# Swaps in an antibody Fv against a staphylococcal DnaD domain protein

The target was a DnaD domain protein from Staphylococcus: KKKEEEYKNKEEEREAVFSSSIKYIIANLDDKLTPNQMEQLGFAIDDIGTNAYEVVKVGVEYTKSKSAHGGYLIKVLNNWAKENVKTKEDAEKKIAPRKNTTDDVIAQMKKEMSND

The starting Fv, with heavy (HC) and light (LC) chains each numbered sequentially: VH: DVQLQESGPSLVKPSQTLSLTCSVTGDSSTSLDWSWIRKFPGNRLEYMGYVDGDGDTYYNPSLKSRISITRDTSKNQYYLDLNSVTTEDTATYYCANSDFTYWGQGTLVTVSA VL: DIVLTQSPATLSVTPGNSVSLSCRASQSVSQLLHWYQQKSHESPRLLIKFVFLLNSGIPSRFSGSGSGTDFTLSINSVETEDFGMYFCQQDIELPLTFGGGTKLEIK

Co-folded model of the target and the binder:
């Protein structure tokens, strides 16, 4: 009974995340989404999870920087879902310029040394 | 499932304040927006405003200084106050959630001397 | 405020036939256009969101189309339970606004 109520509350939250995300995409990126594209966005949003709205906002910003539209965003979000992107911070790391820091070099060296 | 129910007086005199309560059951989230909508005789629908999870509000400019929407999260209740009513405020009043997937049953309020 | 004009005001149809209901916006609402059904003595019921996405539990005989300023709700093979009022609603700017409605009635 408590699990049934918990599942119902999660379904409500998932629907709200979907609606907010689709509204954001239409308003800020692509006002010519097809029915298939909206469905595909829904699958990607569900795969990302409860923080998907914040991830979608980052994805829209990135897609705009590439002068691309809804189809590109679908690919971005699907890749991020596969790469276990769950938060705004995760998504921001994916679009950040690559840096070669001392810590990264040291971490790579330790990883290679431990492979005996 | 979320369930919404409006309650309050069915008859209000002109110049008085119309006060309604929306009681929400089956939802433990306080992050959602809750809206008030009214339907006039003749089937015209008017969006009145919302209160969000943080307690911030939006009011339709057509109602601006007359409307107040508030909440009590401990009771999961949302309130509509409409001041200085006239017969033109006679309508069925609904509360609804943010994407309008859940609506209350509606309550008819008649403003008459 | 964005004005939504629905036509016709009343549409008489024999069950089994198909109909289309029009909603026109005074300015572009993009794809942020939703459709509701309201039967006598009931609350509004969300049918379609974002022009063409059926809400959960809505029969596939309902469909939507359009973009920008011109939108259509279609009902393929109307059933007796479909009679009532239909409203469109824009979601692009506050205040949210509704169309004046189309009454679907038995011929």
């Amino acid at each position: 009974k408590k699990k049934e109520e918990e599942y119902k509350n999660k379904e409500e939250e998932r629907e709200a995340v979907f609606s907010s995300s689709i509204k954001y995409i239409i308003a800020n990126l692509d006002d010519k989404l097809t029915p298939n594209q909206m469905e595909q966005l829904g699958f990607a949003i569900d795969d990302i999870g409860t923080n998907a709205y914040e991830v979608v906002k980052v994805g829209v910003e990135y897609t705009k920087s590439k002068s691309a539209h809804g189809g590109y965003l679908i690919k971005v979000l699907n890749n991020w879902a596969k790469e276990n992107v769950k938060t705004k911070e995760d998504a921001e790391k994916k679009i950040a310029p690559r840096k070669n820091t001392t810590d990264d070099v040291i971490a790579q060296m330790k990883k290679e040394m431990s492979n005996d | 499932d979320v369930q919404l129910q409006e309650s309050g007086p069915s008859l209000v005199k002109p110049s008085q304040t119309l006060s309604l309560t929306c009681s929400v059951t089956g939802d433990s989230s306080t992050s959602l927006d809750w809206s008030w909508i009214r339907k006039f005789p003749g089937n015209r629908l008017e969006y009145m405003g919302y209160v969000d999870g943080d307690g911030d509000t939006y009011y339709n400019p057509s109602l601006k200084s007359r409307i107040s929407i508030t909440r009590d999260t401990s009771k999961n209740q949302y309130y509509l106050d409409l001041n200085s009513v006239t017969t033109e405020d006679t309508a069925t009043y609904y509360c609804a959630n943010s994407d309008f997937t859940y609506w209350g049953q509606g309550t008819l309020v008649t403003v008459s001397a | 405020d964005i004005v939504l004009t629905q036509s016709p005001a009343t549409l008489s149809v024999t069950p089994g036939n198909s109909v289309s209901l029009s909603c026109r916006a005074s300015q572009s609402v993009s794809q942020l256009l939703h459709w509701y059904q309201q039967k006598s003595h009931e609350s509004p019921r969300l049918l379609i969101k974002f022009v063409f996405l059926l809400n959960s539990g809505i029969p596939s005989r309902f469909s939507g189309s359009g973009s920008g300023t011109d939108f259509t709700l279609s009902i393929n093979s109307v059933e007796t339970e479909d009679f009532g009022m239909y409203f469109c609603q824009q979601d692009i700017e506050l205040p949210l606004t509704f169309g004046g409605g189309t009454k679907l009635e038995i011929k």

Nothing was assayed; all structures and effects on binding were model predictions.

## HC G26->A + LC L32->R

HC G26, in CDR-H1, had no stable contact, while LC L32, in CDR-L1, lay against target K23 and I26. Together, the swaps were predicted to yield a far looser binder. No reliable pose emerged. Arginine beside target K23 may have been repelled, but neither swap was tried alone.

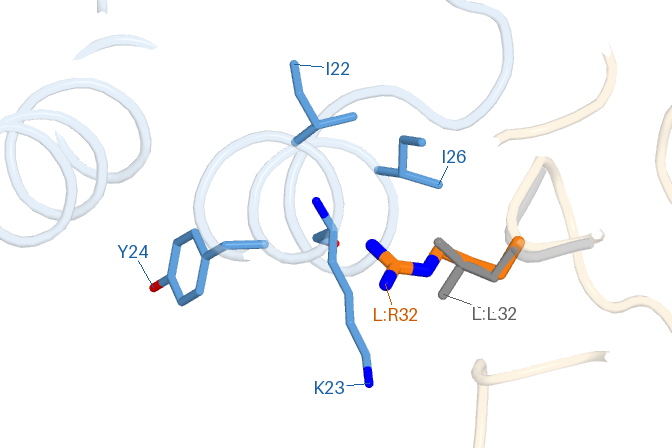
LC L32->R overlaid on the earlier pose near target K23 and I26, with the old side chain gray, the new orange and the target blue. Only one of the repeated predictions is pictured each time, with dashes for its possible hydrogen bonds; a bond that most other predictions lack is treated as absent in the text.

## LC F50->L

LC F50, in CDR-L2, rested against target S19, I22, K23, I26 and M38. Engineered into the starting design, leucine greatly loosened predicted binding. The mutant could not be placed confidently, suggesting that this largely hydrophobic patch needed the broad aromatic ring.

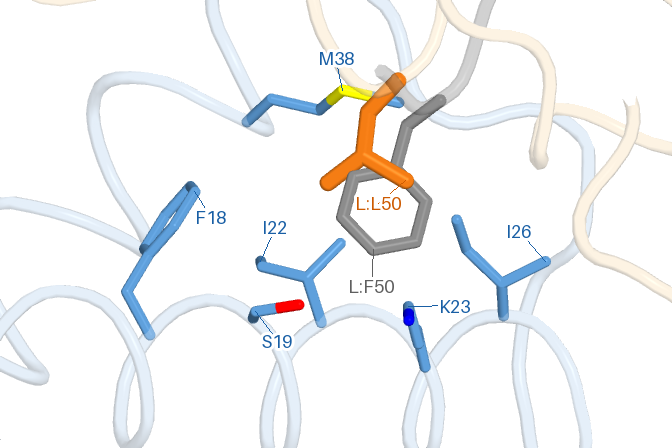
LC F50->L among target S19, I22, K23, I26 and M38.

## LC D91->A

LC D91, in CDR-L3, held target K23 through packing, a salt bridge and a backbone hydrogen bond. Under this swap, the modelled interface became much weaker. No dependable pose remained, probably because alanine could not pair with the lysine's charge.

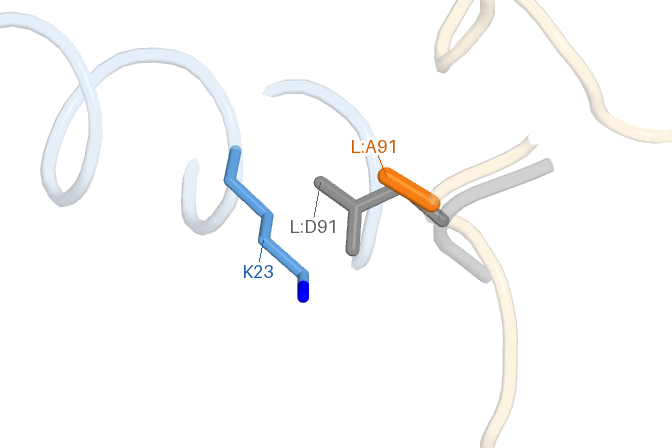
LC D91->A beside target K23.

## HC D99->Q + HC T101->S

In CDR-H3, HC D99 grazed target S19, and HC T101 had no lasting contact. Applied together, the swaps yielded a tighter predicted binder, which became the working design. HC Q99 packed against target A16, and HC S101 brushed target E15. Shedding a negative charge near this acidic stretch of helix may have helped, although credit could not be divided.

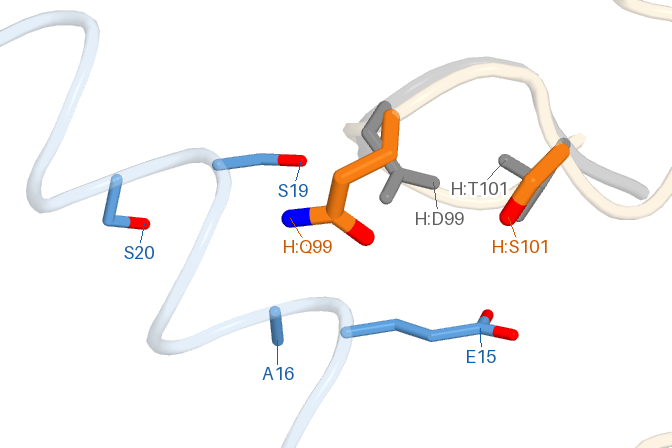
HC D99->Q + HC T101->S near target E15, A16 and S19.

## HC T30->N

HC T30, in CDR-H1, made no consistent contact. Introduced into the working design, asparagine roughly preserved predicted binding. It did not engage the target either and was not kept.

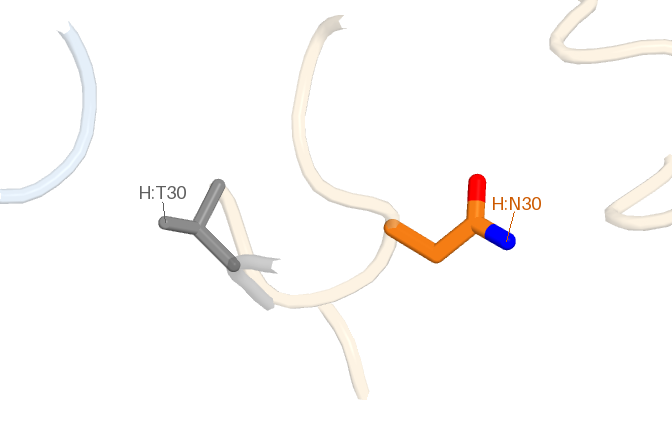
HC T30->N, with the old binder overlaid on the new pose and no target residue close enough to draw.

## LC L53->I + LC D91->Y

LC L53, in CDR-L2, touched target F18 and M38, while LC D91 paired with target K23. Under these swaps, the computed interface became far weaker. The pose was uncertain. Losing the carboxylate could explain this, as with alanine, leaving the effect of isoleucine unknown.

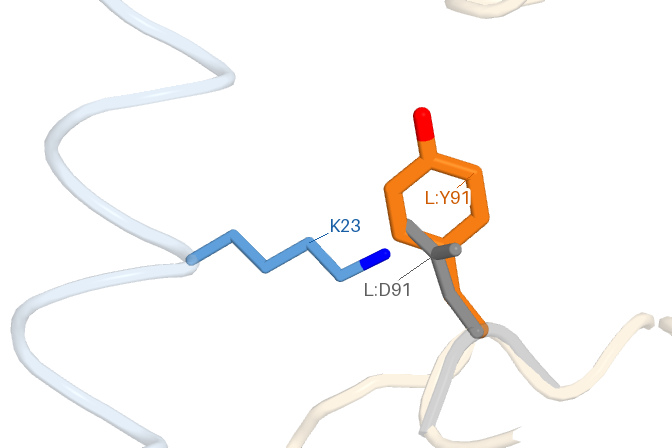
LC D91->Y overlaid on the earlier pose beside target K23.

## HC D27->Y + LC F50->M

HC D27, in CDR-H1, skimmed target N9, and LC F50 covered the patch around target I22. This pair gave a much looser predicted binder.

HC Y27 packed against target N9 and E12. New hydrogen bonds joined HC S28 to target N9, HC Y102 to target E12, and LC Q31 to the backbone of target K32. However, LC M50 kept target S19, I22 and M38 while losing K23 and I26. The missing ring plausibly outweighed the gains, though the swaps were not separated.

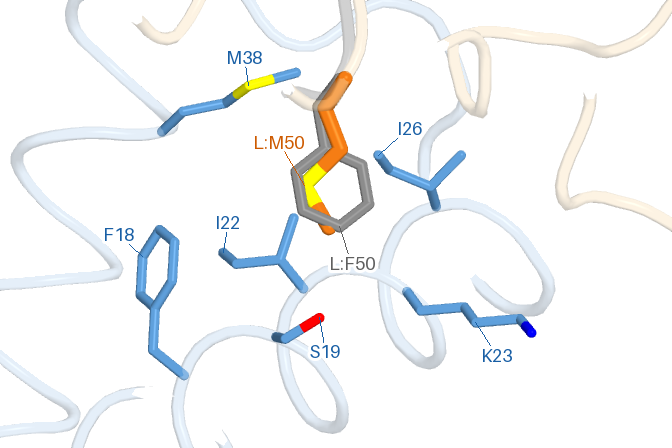
LC F50->M among target S19, I22, K23, I26 and M38.

## HC T30->E + LC S30->G

HC T30 lay clear of the target, and LC S30, in CDR-L1, lightly touched target I26 and D31. Built into the working design, the swaps left predicted binding about the same and were not retained. HC E30 found no partner, LC G30 grazed only target D31, and LC F52 gained contact with target T34. Both swapped positions appeared peripheral.

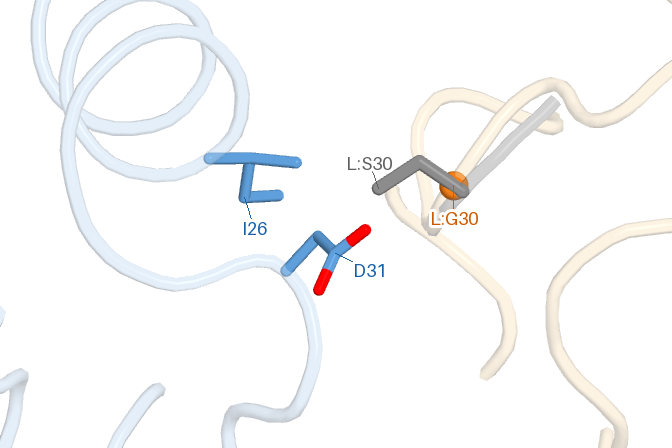
LC S30->G near target I26 and D31.

## HC S101->T + LC L32->Q

HC S101 brushed target E15, and LC L32 leaned on target K23 and I26. With threonine restored and glutamine introduced, the modelled interface weakened sharply. No trustworthy pose was found. A polar amide may have suited target I26 poorly, but the reversion could also have contributed.

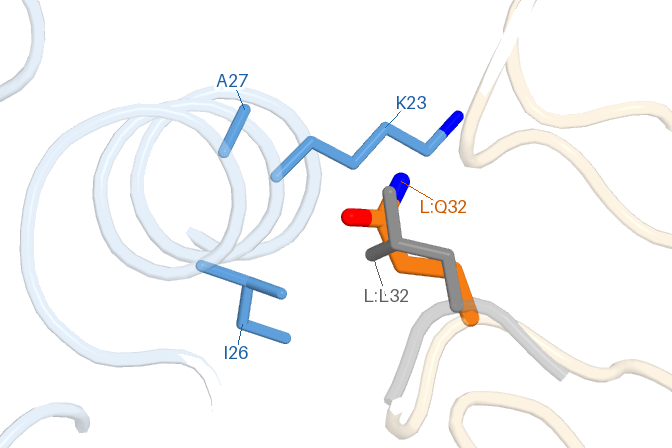
LC L32->Q near target K23, I26 and A27.

## HC Q99->P

HC Q99 sat against target A16. Proline, applied here, yielded a looser predicted binder. The contact shifted to target S19. Proline may have constrained CDR-H3 unfavorably or lacked glutamine's reach and polar tip.

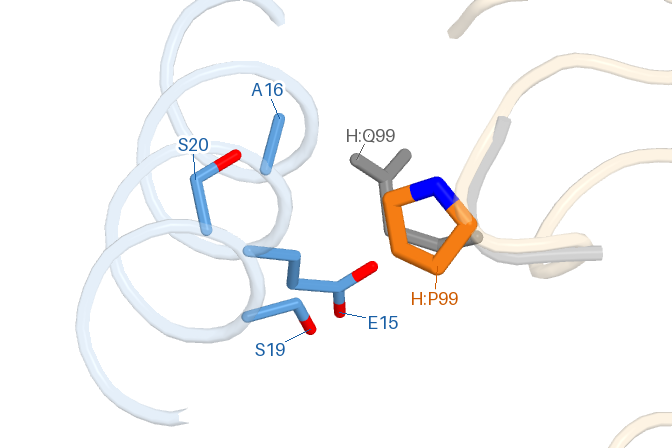
HC Q99->P near target E15, A16 and S19.

## HC L32->R + LC D91->R

HC L32, in CDR-H1, packed against target E12, and LC D91 formed the salt bridge to target K23. Engineered into the working design, the arginines severely loosened predicted binding. The model settled on no clear pose. LC R91 would have set like charges together, a likely cause that left the effect of HC R32 unresolved.

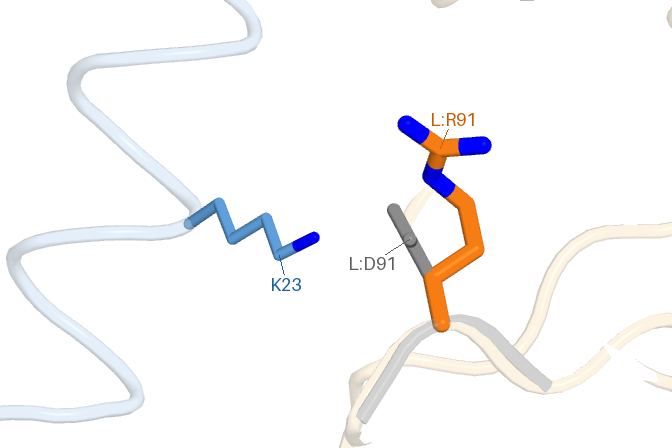
LC D91->R overlaid on the earlier pose beside target K23.

## HC W34->R

HC W34, in CDR-H1, made only slight contact with target E12. Under this swap, the predicted interface became stronger, and the mutant became the working design. HC R34 formed a salt bridge with target E12, so charge pairing probably explained the gain.

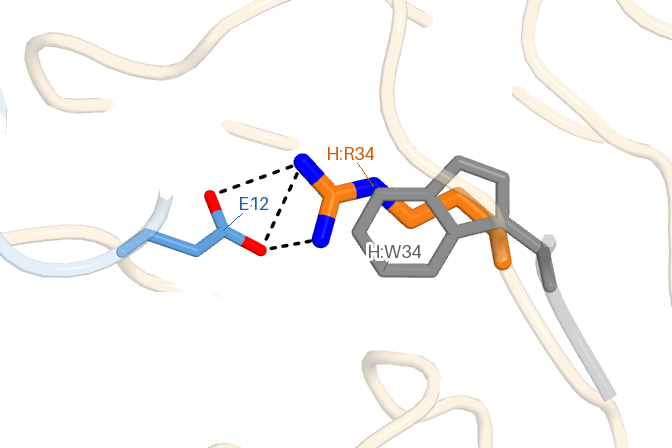
HC W34->R beside target E12.

## LC Q31->M + LC F50->S

LC Q31, in CDR-L1, touched target I26, D31, K32, L33 and M38 and hydrogen-bonded to the backbone of that L33. LC F50 still covered its patch. The swaps produced a far looser predicted binder. No convincing pose survived. Methionine lacked the hydrogen-bonding amide and serine lacked the ring; either loss might have sufficed.

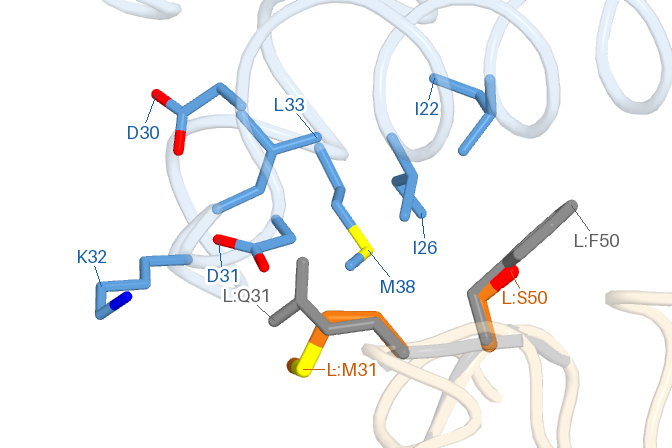
LC Q31->M + LC F50->S overlaid on the earlier pose near target I22, I26, D31, K32, L33 and M38.

## HC R34->F + HC Q99->L

HC R34 paired with target E12, and HC Q99 now lay along target E15, A16 and S19. In the working design, these swaps greatly loosened computed binding. HC F34 made no stable contact, and HC L99 kept only target A16. HC L32 also lost target E12, and HC S101 lost a hydrogen bond it had by then formed to target E15. Hydrophobic replacements seemed ill suited to this acidic surface, though their separate costs were unknown.

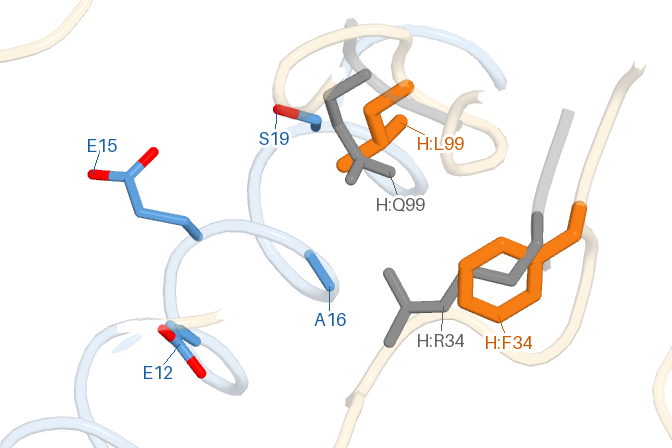
HC R34->F + HC Q99->L near target E12, E15, A16 and S19.

## LC L32->W

LC L32 still contacted target K23 and I26. Under this swap, the modelled interface became much weaker. Tryptophan kept both contacts and added target A27, but LC D91 lost its backbone hydrogen bond to target K23. The larger side chain may have disturbed the fit around that lysine.

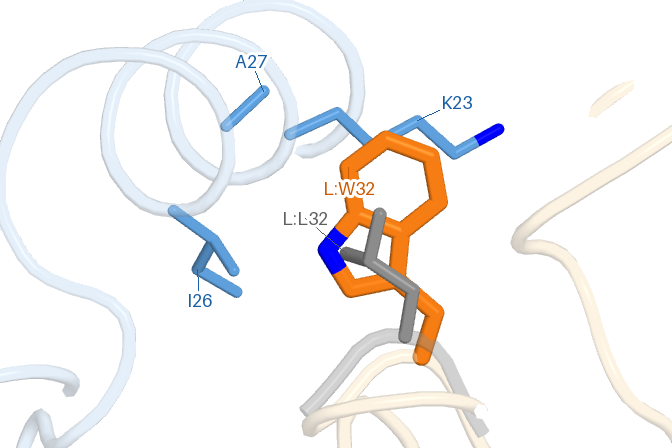
LC L32->W near target K23, I26 and A27.

## The final design

The best design carried HC W34->R + HC D99->Q + HC T101->S: VH: DVQLQESGPSLVKPSQTLSLTCSVTGDSSTSLDRSWIRKFPGNRLEYMGYVDGDGDTYYNPSLKSRISITRDTSKNQYYLDLNSVTTEDTATYYCANSQFSYWGQGTLVTVSA VL: DIVLTQSPATLSVTPGNSVSLSCRASQSVSQLLHWYQQKSHESPRLLIKFVFLLNSGIPSRFSGSGSGTDFTLSINSVETEDFGMYFCQQDIELPLTFGGGTKLEIK

It was predicted to bind far better than the start, with a confidently modelled interface.

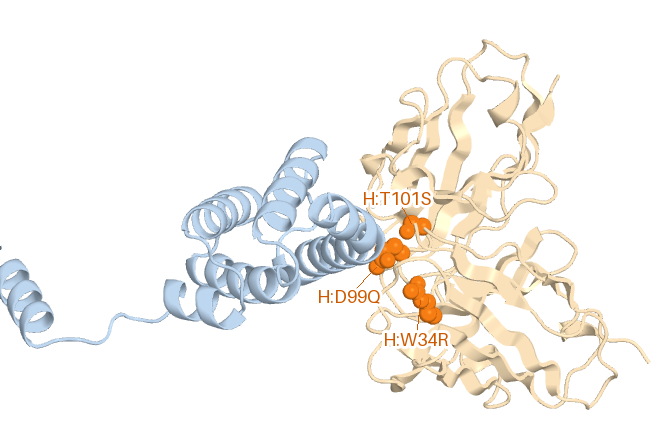
The final complex, with the target pale blue, the binder pale orange and the changed side chains as orange spheres.

## What the predictions favored

On the light chain, the predictions favored aromatic LC F50 against target I22, I26 and M38, acidic LC D91 at target K23, and medium-sized, hydrophobic LC L32 beside it. LC Q31 bonded to the target's loop backbone, and LC F52 and L53 extended the hydrophobic contact around target M38, though none of these was changed alone.

On the heavy chain, they favored positive HC R34 at target E12, which HC V2, L32 and Y102 also touched. Neutral, polar HC Q99 and S101 suited the stretch from target E15 to S19. Position 30 on either chain tolerated the swaps tried.

They argued against removing the ring at LC 50 or the charge at LC 91, and against tryptophan at LC 32 or proline at HC 99. Paired swaps also cautioned against polar residues at LC 32 and hydrophobic ones at HC 34 and 99. Extra contacts alone did not ensure tighter predicted binding.